The target is a PPC domain-containing protein from the Terrabacteria group.

Target sequence: MEYSTIDGTHYLRVAKGESVPQAIIELCRREHVGAAQITGIGACSEATISTWIAERADFTDHTVNGTLEMVALTGNITRNAEGEPHLHAHAVFSYLDAAGRPALIAGHVKDITIGYTGEIVIRPAGETIGRKWDDAAGIDVWDLPHSTTVDLR

Starting nanobody sequence: QVQLVETGGGLVQPGGSLRLSCAASGFTSRVFLSGWARQVPGKGLEWVSYIMRNGGPYYQDSVKGRFTISRDNAKSTVYLQMNSLKPEDTAVYYCATKTFTDDYGLLETSWGQGTQVTVSS

Folding the sequences together gives this model.
Amino acid sequence: MEYSTIDGTHYLRVAKGESVPQAIIELCRREHVGAAQITGIGACSEATISTWIAERADFTDHTVNGTLEMVALTGNITRNAEGEPHLHAHAVFSYLDAAGRPALIAGHVKDITIGYTGEIVIRPAGETIGRKWDDAAGIDVWDLPHSTTVDLR
Amino acid sequence: QVQLVETGGGLVQPGGSLRLSCAASGFTSRVFLSGWARQVPGKGLEWVSYIMRNGGPYYQDSVKGRFTISRDNAKSTVYLQMNSLKPEDTAVYYCATKTFTDDYGLLETSWGQGTQVTVSS
């Protein structure tokens, strides 16, 4: 991987055969990123996404191999309870199906392997956003510093 | 980590009712969903109903309209009201919880010991 920092924004190029999540996490360790916005595009050889399957009461991973366009990658960086960088990202991929027709797959990203190049922008927030358990949501959510609460009736 | 105790199983005639209860204890702070799966002879294990912490209940098609799941958070207890019971509802019913193991969406399942429900004339 290769990256540059310009006016506090990180521009990351992910090389062929490299993992996008791993490259982002490594950059965030090196640059001490405590919170950030993530966007990107690229061309991938493999993508693994997670989908909720109600009748199984579980997430199921789907891996697609081939020539995939990473049409959109969007996500954020926070710090987990261990203080390590945590990536939460969703993506959209396009490819040709077995009949040569355009197809899409999208969801929660588990892993992405670059087939040509990945072009990722990482915008740090200048502070740390943690994660915390939220009883109402039943998942870990952002632990916002200096937070304001608004009732949206 | 999470310990589950089921009660309320038994023998009932077709058209009858039973109410299953599942009391949770131990480390329950990260429970994402609670509910009931059943082991029907010849069909394997199947989810019957569950409640997500952040969503409404799920029912499999075969029990929808006959079964009602509810939760008492103060008692850490989940209930399954089973009405209009049929012979095909005969199974071992397991209470279950799913808990996030980290903040990345990996789920771990805890199971109760099971309670027998038998619907027979």

All structures and binding effects described here are computational predictions, not experimental measurements.

## Candidate 1: Tyr104 to Leu

The first replacement changes binder Tyr104, a CDR3 residue resting against target His86, to Leu. The variant is predicted to keep its affinity, and the starting design remains the parent sequence. Leucine lies against target His88 and Ile139 instead, apparently exchanging one modest packing arrangement for another.

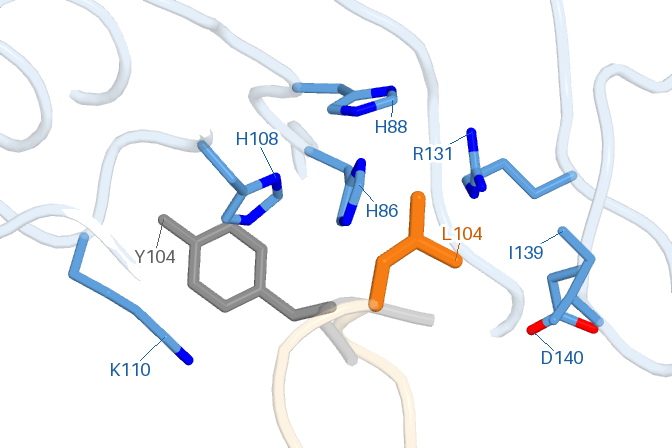
Binder Tyr104 (gray) to Leu (orange), with target His86, His88, His108, Arg131 and Ile139 among the residues in blue. In every panel, a dashed line is a polar contact in that particular model; the discussion ignores those that don't recur across predictions.

## Candidate 2: Leu106 to Gly

Binder Leu106, in CDR3, has no persistent contact with the target and is replaced by Gly. Compared with the parent sequence, this candidate shows no change in predicted affinity and is not retained. Glycine makes no lasting contact either, which suggests that the leucine side chain contributes little.

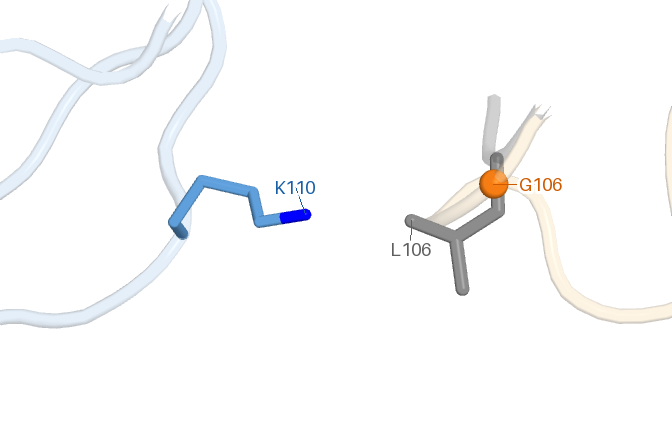
Binder Leu106 to Gly, shown with target Lys110.

## Candidate 3: Tyr104 to Trp

Binder Tyr104, beside target His86, is now enlarged to Trp. By the model's reckoning, the variant binds as well as the parent sequence, which stays in place. The indole meets target His108 and Ile139. As with leucine, finding new partners for a hydrophobic side chain here seems to bring no net benefit.

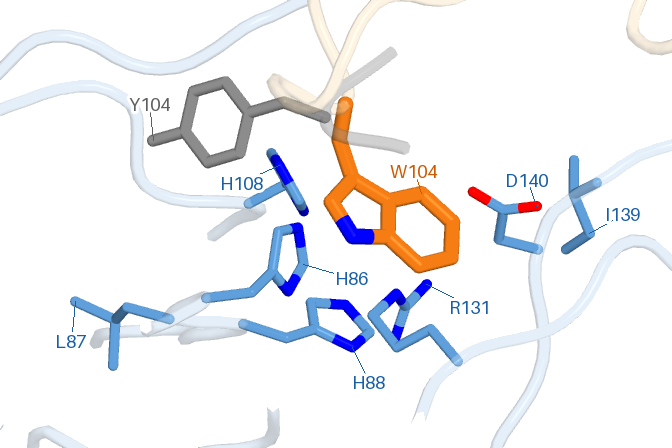
Binder Tyr104 to Trp, shown with target His86, His88, His108, Arg131 and Ile139.

## Candidate 4: Arg53 to Leu

Binder Arg53, in CDR2, lies along target Trp133, Asp135, Ala137 and Gly138 and hydrogen-bonds to the Asp135 backbone. Computed affinity after Arg53 to Leu stands level with that of the parent sequence, and arginine is kept. Leucine touches only target Gly138. Binder Ser29 also loses its backbone hydrogen bond to target Trp133, and binder Lys98 its salt bridge with target Asp58, so these interactions appear dispensable in this setting.

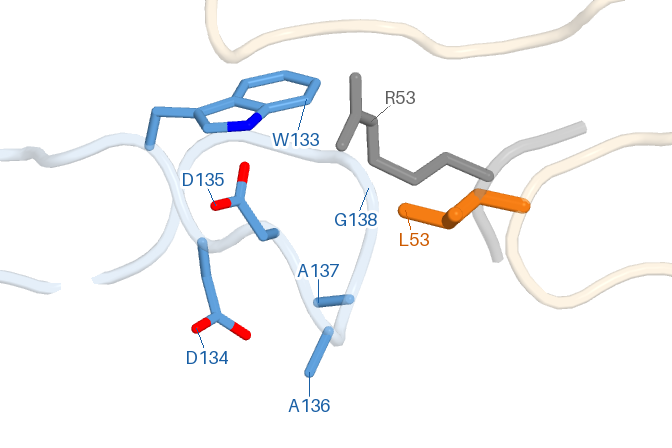
Binder Arg53 to Leu, beside the target segment from Trp133 to Gly138.

## Candidate 5: Tyr50 to Ser

Binder Tyr50, in CDR2, sits against target Trp52, Ala54 and Ala57 and hydrogen-bonds to the Ala54 backbone. The Tyr50 to Ser variant is predicted to lose affinity and is set aside. Its position on the target cannot be assigned reliably. Serine retains a hydroxyl but is probably too short to reach the same backbone or fill the space left by the ring.

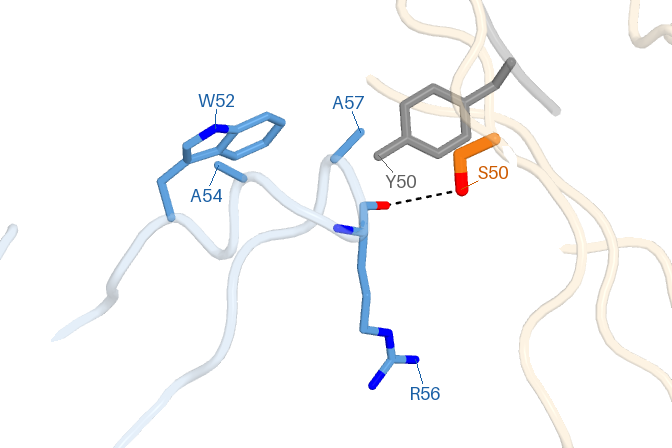
Binder Tyr50 to Ser, shown with target Trp52, Ala54, Arg56 and Ala57.

## Candidate 6: Arg53 to Asp

Arg53 to Asp reverses the charge of the binder residue that bonds to the backbone of target Asp135. Relative to the parent sequence, the candidate shows a loss of predicted affinity and is dropped. No dependable binding geometry emerges. Since neutral leucine is tolerated in this same parent sequence, repulsion from target Asp135 is a likelier cause than the absence of arginine alone.

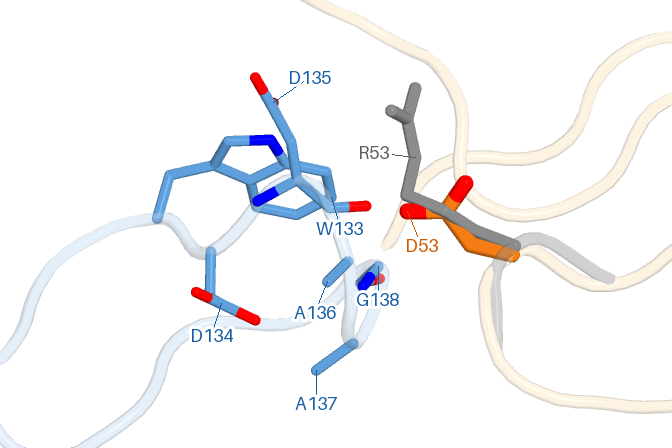
Binder Arg53 to Asp, with the variant superimposed on the parent pose beside target Trp133 to Gly138.

## Candidate 7: Leu33 to Phe

Binder Leu33, a CDR1 residue in contact with target Trp52, becomes Phe. The model rates this variant a weaker binder than the parent sequence, so leucine stays. The arrangement of the complex is uncertain, but a larger, more rigid side chain may fit poorly beside the target's indole.

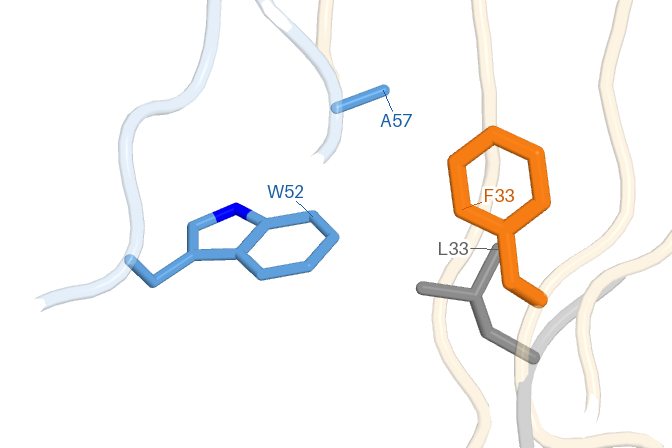
Binder Leu33 to Phe, shown with target Trp52 and Ala57.

## Candidate 8: Gly105 to Thr

Binder Gly105, in CDR3, only grazes target Phe59. Predicted affinity after Gly105 to Thr stands above that of the parent sequence, and the replacement is carried forward. Threonine fits against target Ser50, Phe59 and His108 and hydrogen-bonds to target Lys110. The gain plausibly comes from covering surface that glycine leaves unused, perhaps helped by a less flexible loop.

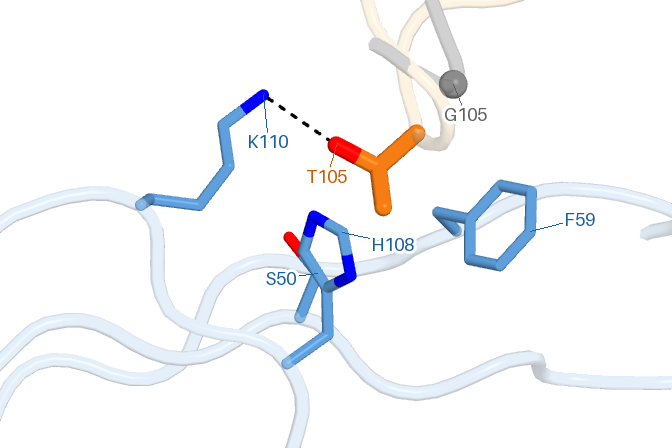
Binder Gly105 to Thr, shown with target Ser50, Phe59, His108 and Lys110.

## Candidate 9: Phe32 to Leu

Binder Phe32, in CDR1, contacts target Trp52 and Ile139. The Phe32 to Leu variant suffers a large loss of predicted affinity and is discarded. It cannot be placed on the target with confidence. The phenyl ring probably spans these hydrophobic target residues in a way that the smaller, branched leucine cannot.

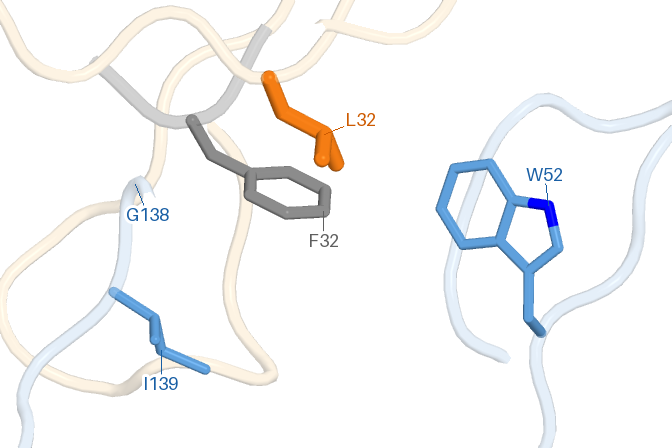
Binder Phe32 to Leu, shown with target Trp52, Gly138 and Ile139.

## Candidate 10: Leu107 to Ile

Binder Leu107, in CDR3, leans on target Trp52 and Phe59 and is exchanged for its isomer Ile. Against the parent sequence, the candidate shows essentially unchanged computed affinity and is not adopted. Isoleucine holds no stable contact, and binder Lys98, Phe100 and Tyr104 lose some packing. Gains elsewhere may compensate: binder Phe32 reaches target Phe59, while target Trp52 acquires a hydrogen bond with binder Tyr50 and a contact with binder Met52.

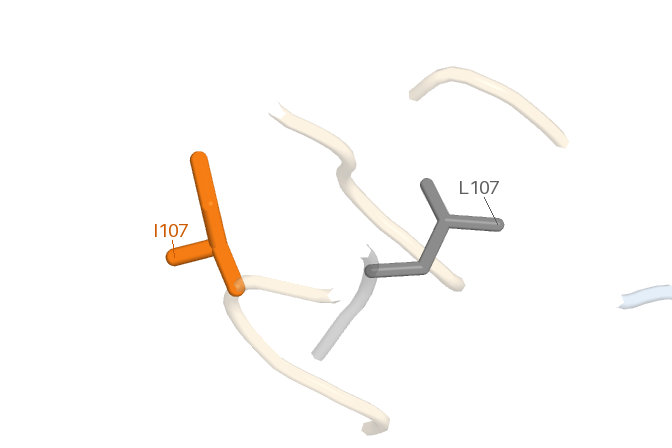
Binder Leu107 to Ile, with the parent binder superimposed on the new pose and no target residue near enough to draw.

## Candidate 11: Thr105 to Phe

Binder Thr105, which touches target Ser50, Phe59 and His108 and bonds to target Lys110, becomes Phe. In the model, this variant is as good a binder as the parent sequence, and threonine remains. The ring keeps the contacts with target Phe59 and His108 but lacks the hydrogen bond. That shared packing may be what matters most, although the larger ring could also be making up for the missing bond.

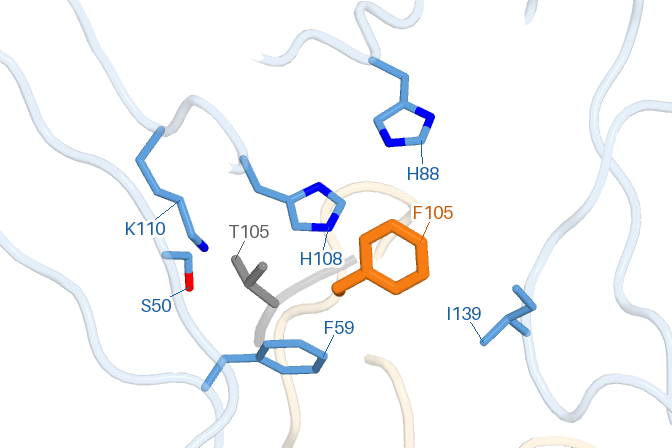
Binder Thr105 to Phe, shown with target Ser50, Phe59, His108 and Lys110.

## Candidate 12: Lys98 to Val

Binder Lys98, in CDR3, rests on target Ala57, hydrogen-bonds to its backbone and forms a salt bridge with target Asp58. Modelled affinity after Lys98 to Val falls below that of the parent sequence, which is kept. Valine scarcely reaches target Ala57. Binder Phe100 shifts its contacts, Tyr104 loses packing, and Asp102 gains a salt bridge with target Arg131. The lost backbone bond is a plausible cause, since candidate 4 gives up the bridge to target Asp58 without evident cost.

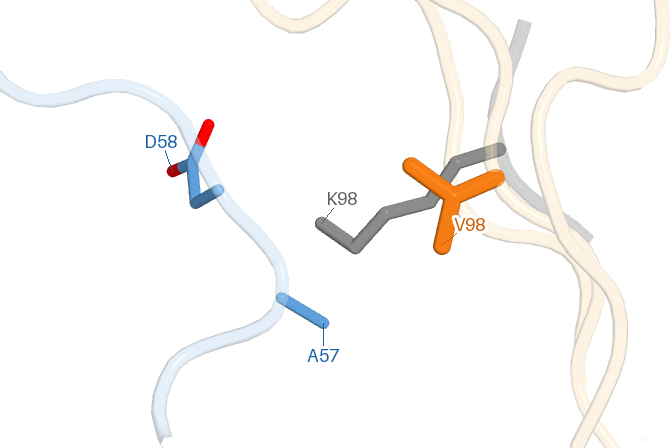
Binder Lys98 to Val, shown with target Ala57 and Asp58.

## Candidate 13: Met52 to Phe

Binder Met52, in CDR2, makes no sustained contact with the target. The Met52 to Phe variant is predicted to gain affinity and becomes the parent sequence. The new ring settles against target Trp52, and binder Phe100 regains contact with target Trp133. Phenylalanine probably extends the hydrophobic enclosure of target Trp52 more steadily than flexible methionine can.

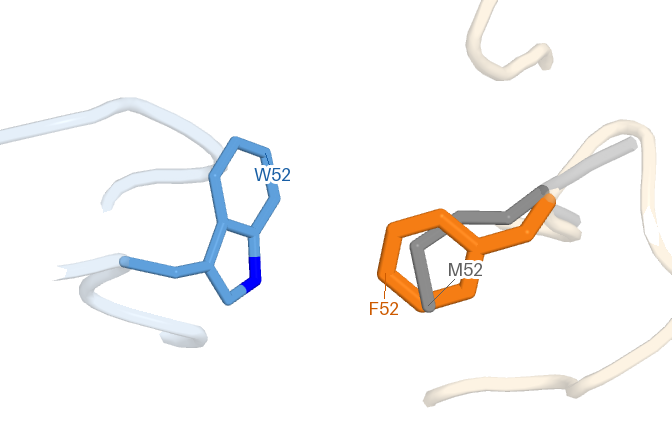
Binder Met52 to Phe, shown with target Trp52.

## Candidate 14: Phe100 to Arg

Binder Phe100, in CDR3, lies among target Phe59, Trp133 and Ile139 and is replaced by Arg. In comparison with the parent sequence, the candidate shows lower predicted affinity and is not kept. Arginine still meets target Trp133 and Ile139 and bonds to the backbone of target Gly138, but loses target Phe59. Binder Ser29 and Asn54 gain hydrogen bonds, while binder Phe32, Arg53 and Tyr104 lose interactions. The added polar bonds seem not to repay the cost of putting a charge into a hydrophobic patch.

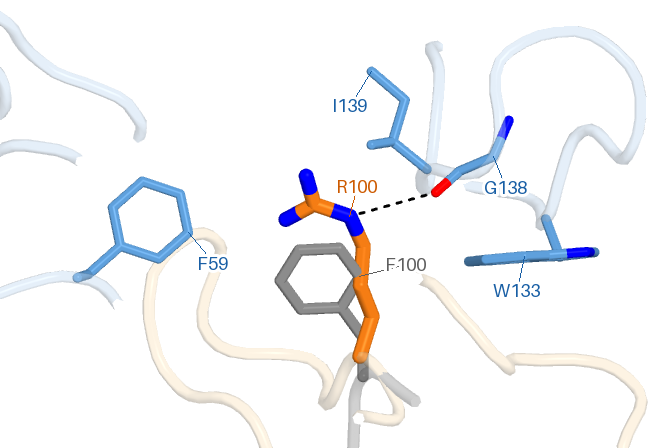
Binder Phe100 to Arg, shown with target Phe59, Trp133, Gly138 and Ile139.

## Candidate 15: Tyr104 to Asp

In the current parent sequence, binder Tyr104 contacts target His86, His88, His108 and Arg131, with a hydrogen bond to His88. Expected affinity after Tyr104 to Asp exceeds that of the parent sequence, and the replacement is carried forward. Aspartate hydrogen-bonds to target His86 and forms a salt bridge with target Arg131. This charge pairing, unavailable to tyrosine, leucine or tryptophan, appears to outweigh both the nearby negative charge of target Asp140 and a lost contact between binder Phe100 and target Ile139.

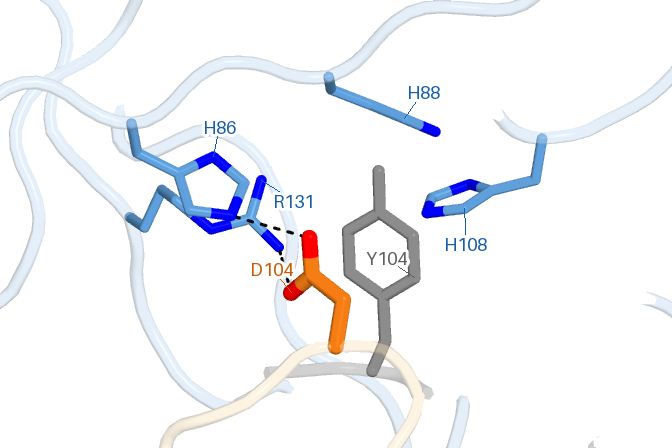
Binder Tyr104 to Asp, shown with target His86, His88, His108 and Arg131.

## Candidate 16: Arg53 to Leu

Arg53 to Leu is tried again, now with the binder's arginine touching target Gly138 and bonding to the backbone of target Asp135. By the model's reckoning, the variant is a far weaker binder than the parent sequence, so arginine is retained. Leucine lies against target Asp135 and Gly138 without the hydrogen bond. Candidate 4 loses that bond too with no predicted penalty, so the contacts do not explain the difference. The intervening replacements may together have made the binder more dependent on arginine.

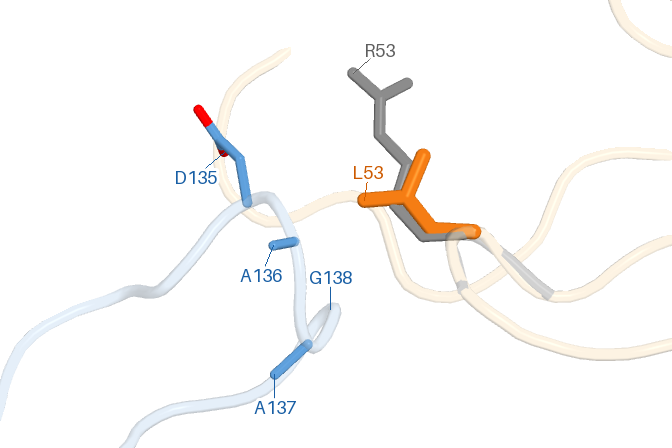
Binder Arg53 to Leu, beside target Asp135, Ala136, Ala137 and Gly138.

## The resulting design

The best design is candidate 15, which combines Gly105 to Thr, Met52 to Phe and Tyr104 to Asp. It is predicted to bind far better than the starting nanobody, and its interface is modelled with confidence.

Final sequence: QVQLVETGGGLVQPGGSLRLSCAASGFTSRVFLSGWARQVPGKGLEWVSYIFRNGGPYYQDSVKGRFTISRDNAKSTVYLQMNSLKPEDTAVYYCATKTFTDDDTLLETSWGQGTQVTVSS

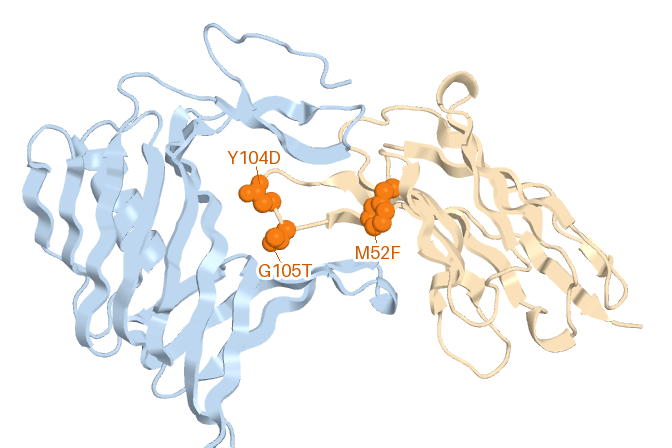
The final complex, with the target in pale blue, the binder in pale orange and the changed binder side chains Phe52, Asp104 and Thr105 as orange spheres.

## What the target asks of a binder

The predictions favor hydrophobic, largely aromatic packing around target Trp52 and Phe59, supplied by binder Phe32, Leu33, Tyr50, Phe52, Phe100 and Leu107. Shape appears to matter: rings are preferred at binder positions 32, 50, 52 and 100, whereas position 33 prefers leucine to phenylalanine and position 107 tolerates isoleucine. Binder position 105 benefits from a side chain that reaches target Phe59 and His108, with threonine and phenylalanine serving about equally.

Around this core, the predictions favor polar residues with suitable partners: binder Lys98 for the backbone of target Ala57, binder Arg53 for the backbone of target Asp135, and binder Asp104 for target His86 and Arg131. They disfavor the smaller side chains tried at binder positions 32, 50 and 98, arginine at 100 and aspartate at 53. Leucine at 53 is also disfavored in the final design, which cautions against assuming that a replacement tolerated in one parent sequence will be tolerated in another.